Scientist: The target is an N-acetyltransferase from Paenibacillus: MFISLQDRLEDPIVQELIEYATLPEQEYVLAALKEYKEQDAMTLYGFEDEEQLVALIGIEKQNQEVQIKHLAVLPENRLKGYGRGIISEMISSVKPEVVTAETDEEAVDFYRNIGFIVYSLGEKYPGVERFRCVFEIEEEE

The starting nanobody, numbered sequentially along its chain, is: QVQLVETGGGLVQPGGSLRLSCTASGFTFDTSDMTWYRQAPGKQRELVAVIRSGGINSNYTDSVRGRFTISRDNTKNMVYLQMNSLKPEDTAVYYCNVPRSSSWGQGTQVTVSS

Here is the predicted structure of the unmutated complex.
């Protein structure tokens, strides 16, 4: 079940989950949660499976564009499609025209495999390359 | 139990590059997040980078973002740290680990000096 986590930002399970999308230290976790608490454009969503919160996605929405800021799945639930699934649920709920993410060489295939178009942002040093991933929701006509 | 062996350190000049390797055993590598830490003389060990299982996330501290790349090879139970544009302040012993583990390897020394 896809749900908002905006009234649960202090819950221990939410703090645990977002840690998997930050540096794994409390100062980074609290800083990320503060952004969702204080910035109207940022919303944290979760996915519950059998009444257990197993994944989260944090987004920043401006007009009809959503940027994925955080994406995390509990360790025991990874590689089971929850990452793809929560993005799909977010799209169905928020109904954006465009979804973007910025990522690195290690994670870019995840986005490519679920249908994002991948653009290189350049390589500042050998072996250090960033990518912009774009998914456009097509209008039906 | 948990065993971590770091290699690939050395002496390099500022602006140089090194690739660190970590061989891990004693736990289920494929489902574990992996981290690199570093410790300079007289300082506390600090987080450098993390790579998550499942290929969704990698995160870096601000001081290394854009210069370092963490990667993994699940078929070899290895994690890597590609280090570019090295600076004297990157001088440290580098360690790999899982988050919240109390078991540490010996680390590998990186010295950036002209």

Colleague: All structures and binding outcomes here are computational estimates, and none has been measured.

Scientist: What does Ser58→Arg/Pro99→Val do to the binder?

Colleague: This mutant is predicted to bind more tightly and becomes the running best. In CDR2, position 58 trades a hydrogen bond to target Asp104 for packing against Glu106. In CDR3, valine meets target Pro24, where proline had no lasting contact. Binder Ile51 and Thr69 lose their contacts. Either substitution could supply the gain.

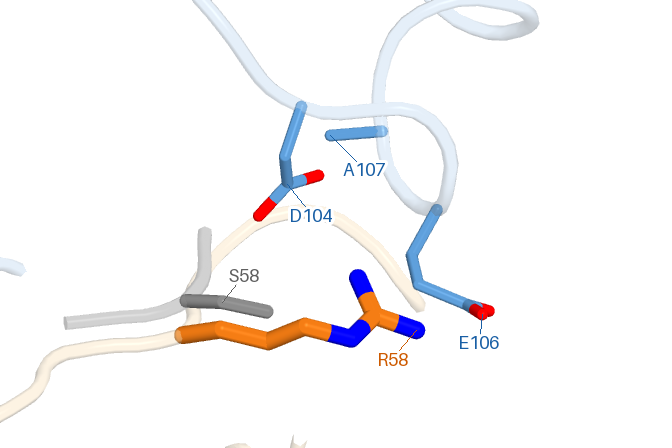
Ser58→Arg, with the old side chain gray, the new one orange, and target Asp104, Glu106 and Ala107 blue. Throughout, dashed lines are the polar contacts of just the one model drawn; the text goes by what most predictions agree on, which may be fewer bonds.

Scientist: And adding Thr31→Ser in CDR1?

Colleague: It ranks about the same, so Thr31 stays. Neither side chain makes steady contact with the target, which probably explains the indifference.

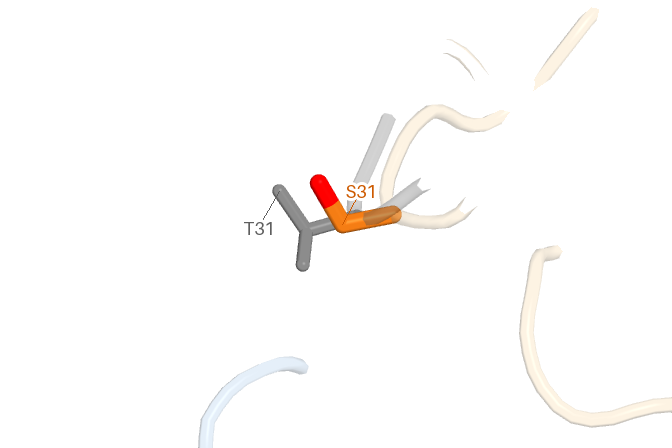
Thr31→Ser, with no target residue near enough to draw.

Scientist: What about Arg100→His in CDR3?

Colleague: The modelled interaction gets stronger, and His100 is carried forward. A salt bridge to target Glu19 becomes a hydrogen bond, while binder Asn57 gains contact with target Ala21. A compact polar partner may suit this glutamate better than a long, flexible, charged one.

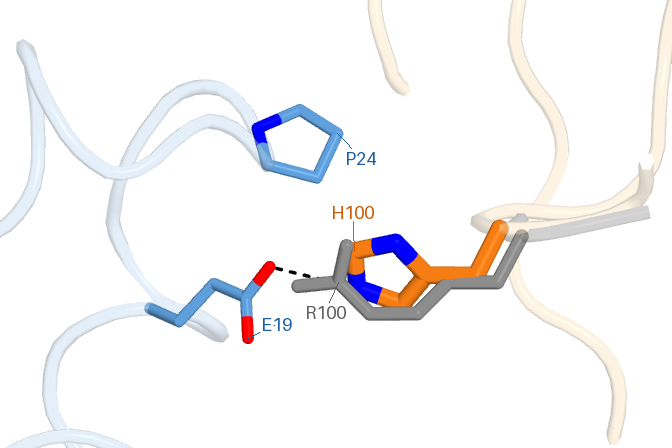
Arg100→His beside target Glu19 and Pro24.

Scientist: How does Thr35→Trp/Arg52→Val fare?

Colleague: It ranks far below the running best. In CDR1, Thr35 only grazes target Pro24, but Arg52 in CDR2 hydrogen-bonds to the target backbone at Glu19, Tyr20 and Thr22 and rests against Tyr20. Valine's side chain cannot make those bonds, and tryptophan may crowd the site. The mutant cannot be placed reliably, so both explanations are tentative.

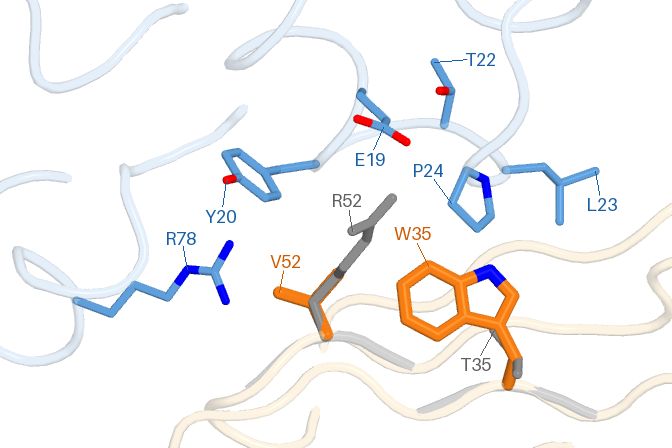
Thr35→Trp/Arg52→Val laid onto the earlier pose, near target Glu19, Tyr20, Thr22 and Pro24.

Scientist: And Ile56→Met/Arg58→Tyr, both in CDR2?

Colleague: Together they are predicted to weaken binding greatly. Methionine keeps isoleucine's contacts with target Leu71 and Phe110 and adds Val73. Tyrosine hydrogen-bonds to target Thr103, Arg130 and the Asp104 backbone, but gives up the salt bridge to Glu106 that Arg58 makes in the running best. Binder Asn57 and Asn59 also lose contacts around target Ala21 and Thr22, so the local gains may come at their neighbours' expense.

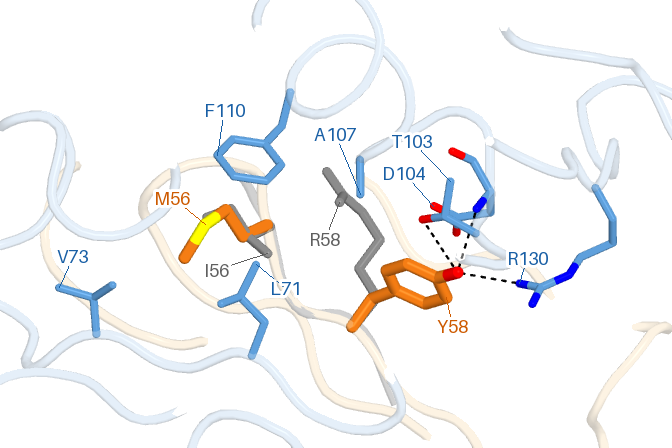
Ile56→Met/Arg58→Tyr among target Leu71, Val73, Thr103, Asp104, Phe110 and Arg130.

Scientist: What happens with Ser53→Asp/Arg58→Asp in that loop?

Colleague: This mutant is predicted to bind much more weakly. Serine's hydrogen bond to target Arg78 gives way to one from the binder's backbone. Asp58 swaps the salt bridge with target Glu106 for one with Arg130, but sits close to target Asp104. Repulsion there may contribute, though the substitutions cannot be separated.

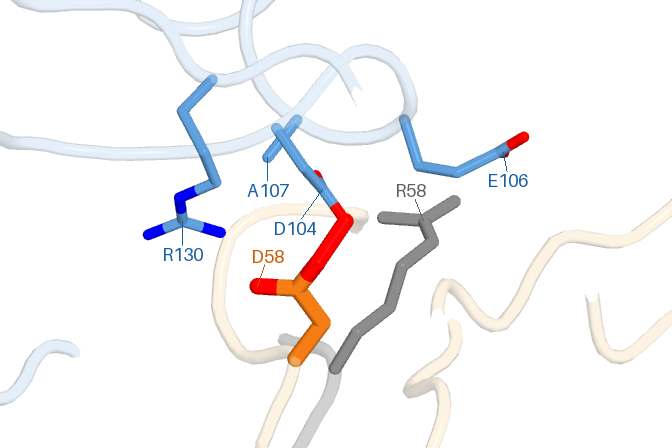
Arg58→Asp near target Asp104, Glu106 and Arg130.

Scientist: What about Gly55→Asp in CDR2 with Val99→Tyr in CDR3?

Colleague: The modelled interaction gets far weaker. Gly55 only brushes target Glu106 and Ala107, whereas aspartate lies against Arg78. Tyrosine keeps valine's contact with target Pro24. However, binder Ser53 and His100 lose their hydrogen bonds to target Arg78 and Glu19, suggesting that the larger side chains disturb nearby pairings.

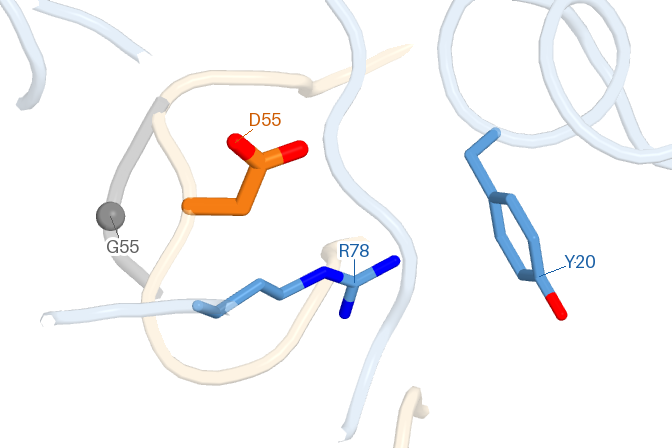
Gly55→Asp beside target Tyr20 and Arg78.

Scientist: And Arg52→Glu alone?

Colleague: It is predicted to destabilize the complex severely, and no dependable pose emerges. Arginine donates hydrogen bonds to the target's backbone carbonyls. Glutamate cannot, and its negative charge probably sits poorly near target Glu19.

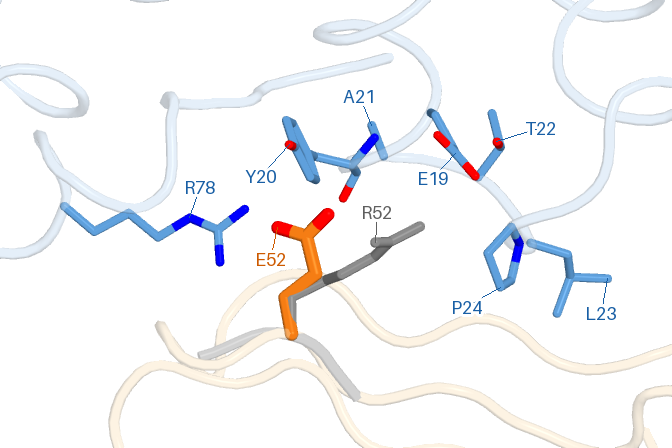
Arg52→Glu laid onto the earlier pose, with target Glu19 through Pro24 and Arg78.

Scientist: How does Ser53→Trp compare?

Colleague: It ranks lower than the running best. Tryptophan lies against target Pro75, Arg78 and Leu79, but bonds to Arg78 only through its own backbone, and binder Asn57 loses contact with target Ala21. The extra surface apparently does not make up for losing the small hydroxyl.

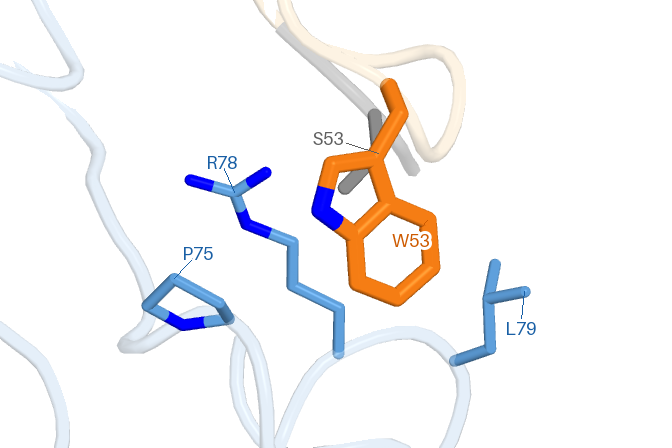
Ser53→Trp beside target Pro75, Arg78 and Leu79.

Scientist: What does Gly54→Val/Val99→Gly do?

Colleague: Predicted binding is much weaker, with no trustworthy placement to explain why. Gly54 in CDR2 just skims target Leu79, and valine might strain the loop there. Glycine at 99 removes the side chain that meets target Pro24. Either could be responsible.

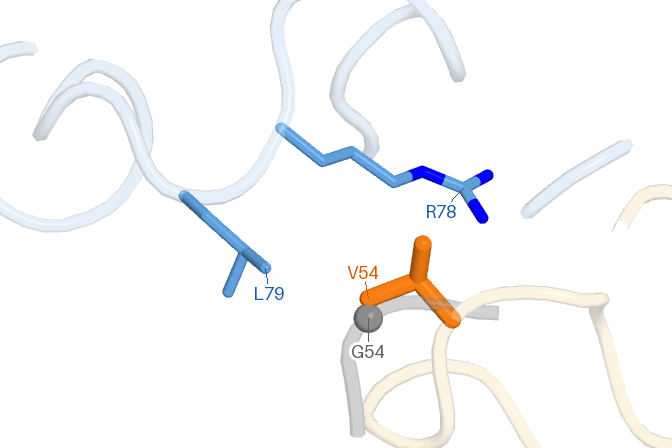
Gly54→Val near target Arg78 and Leu79.

Scientist: And Gly55→Leu/Arg58→Gly?

Colleague: That mutant ranks far lower, and the binder shifts. Leucine reaches target Leu71 and Phe110, while binder Ile56 loses Phe110 and binder Asn57 loses its bond to the Leu71 backbone. Gly58 forfeits the salt bridge to target Glu106 and hardly reaches Asp104. Leucine may be competing for a hydrophobic patch that Ile56 already fills.

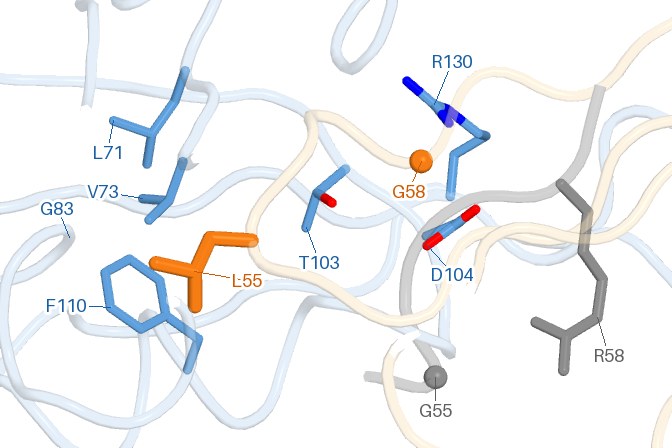
Gly55→Leu/Arg58→Gly, with the old binder laid onto the new pose, near target Leu71, Asp104 and Phe110.

Scientist: How does Arg52→Ser fare?

Colleague: It is predicted to bind far more weakly, and its position on the target is uncertain. Serine can donate a hydrogen bond, but is probably too short to span the target backbone at Glu19, Tyr20 and Thr22. Like valine and glutamate, it lacks arginine's combination of reach and multiple donors.

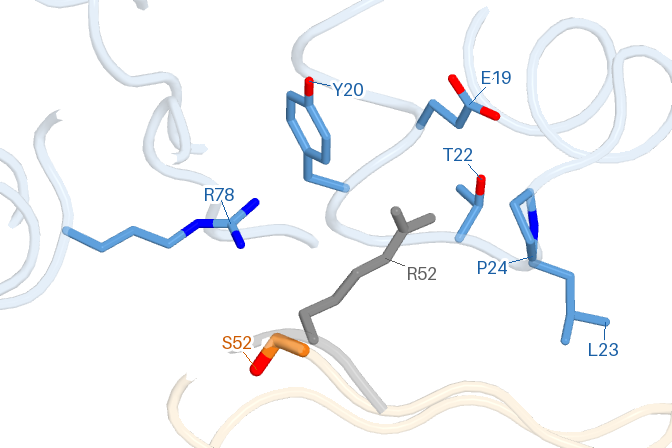
Arg52→Ser laid onto the earlier pose, near target Glu19, Tyr20 and Thr22.

Scientist: What about Asn59→Ser in CDR2?

Colleague: It is predicted to weaken binding. Serine still touches target Thr22 and Leu23, but the hydrogen bond to the Ala21 backbone disappears, as does binder Asn57's contact with that alanine. Serine probably cannot bridge the gap.

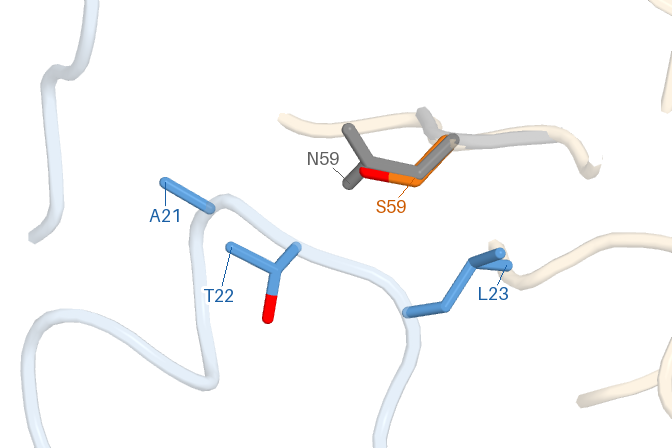
Asn59→Ser beside target Ala21, Thr22 and Leu23.

Scientist: And Gly55→Met alone?

Colleague: The modelled interaction gets weaker. Where glycine hardly meets the target, methionine contacts target Tyr20, Ala72, Val73 and Arg78. Binder Ile56, however, exchanges target Leu71 for Ala107 and Tyr111. As with aspartate and leucine, a side chain here seems to unsettle its neighbours.

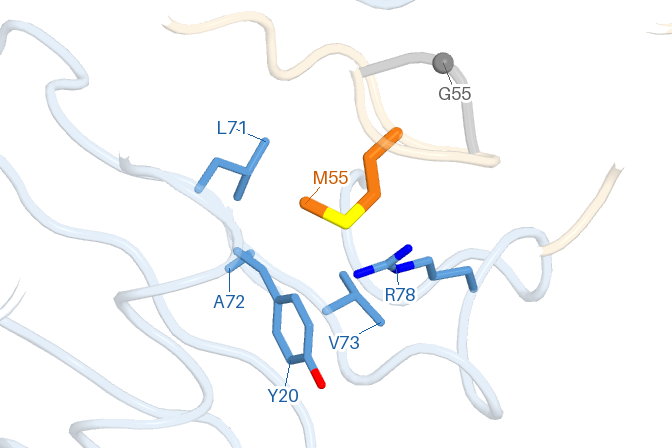
Gly55→Met among target Tyr20, Leu71, Ala72, Val73 and Arg78.

Scientist: What does Asp30→Ser/Arg58→Thr do?

Colleague: The pair is predicted to strengthen binding, and both substitutions are kept. Position 30 in CDR1 has no steady contact either way. Threonine gives up the salt bridge to target Glu106 but still rests against it and hydrogen-bonds to Asp104, while binder Ile51 regains contact with Glu106. A hydroxyl and a methyl group may suit this acidic loop, though removing the charge at 30 could also contribute.

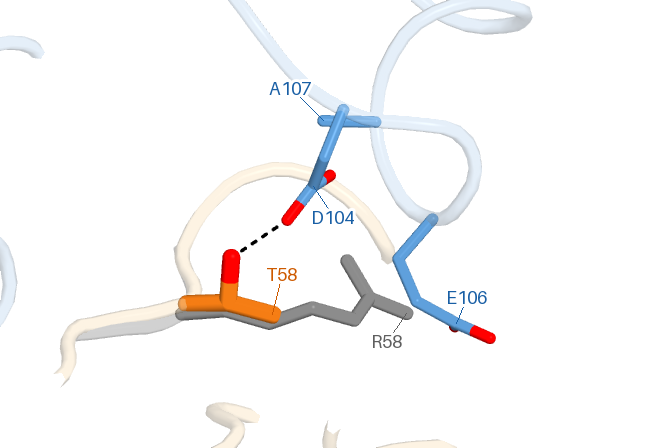
Arg58→Thr beside target Asp104, Glu106 and Ala107.

Scientist: Which design is best overall?

Colleague: The one carrying Asp30→Ser/Ser58→Thr/Pro99→Val/Arg100→His ranks far higher than the start, with a confidently predicted interface. Its sequence is: QVQLVETGGGLVQPGGSLRLSCTASGFTFSTSDMTWYRQAPGKQRELVAVIRSGGINTNYTDSVRGRFTISRDNTKNMVYLQMNSLKPEDTAVYYCNVVHSSSWGQGTQVTVSS

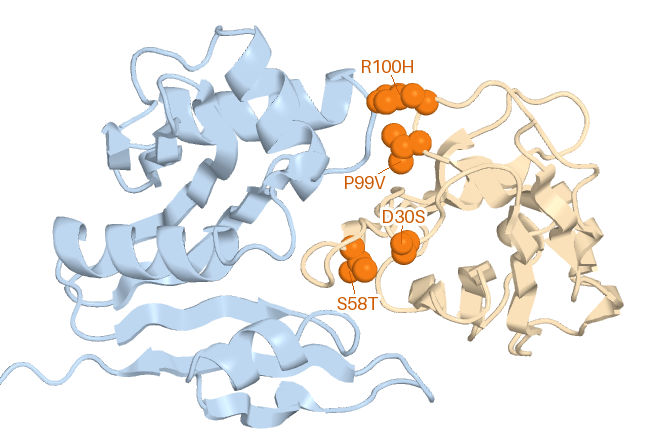
The final complex, with the target pale blue, the binder pale orange and the side chains that differ from the start as orange spheres.

Scientist: So what does this target want from a binder?

Colleague: The predictions favor an interface built around CDR2. Arg52 supplies long-reaching hydrogen-bond donors for the target backbone around Tyr20, joined by the amides of Asn57 and Asn59. Ser53 offers target Arg78 a small hydroxyl, and hydrophobic Ile56 covers target Leu71 and Phe110. In CDR3, histidine is preferred to arginine at 100, beside target Glu19. Thr58 by target Asp104 and Val99 against target Pro24 also appear to fit, though neither is tested alone.

They disfavor replacing Arg52, shortening Asn59, or adding bulk at 53 or 55, and possibly at 54. Extra contacts seem to help little when they cost neighbouring residues their hydrogen bonds or packing.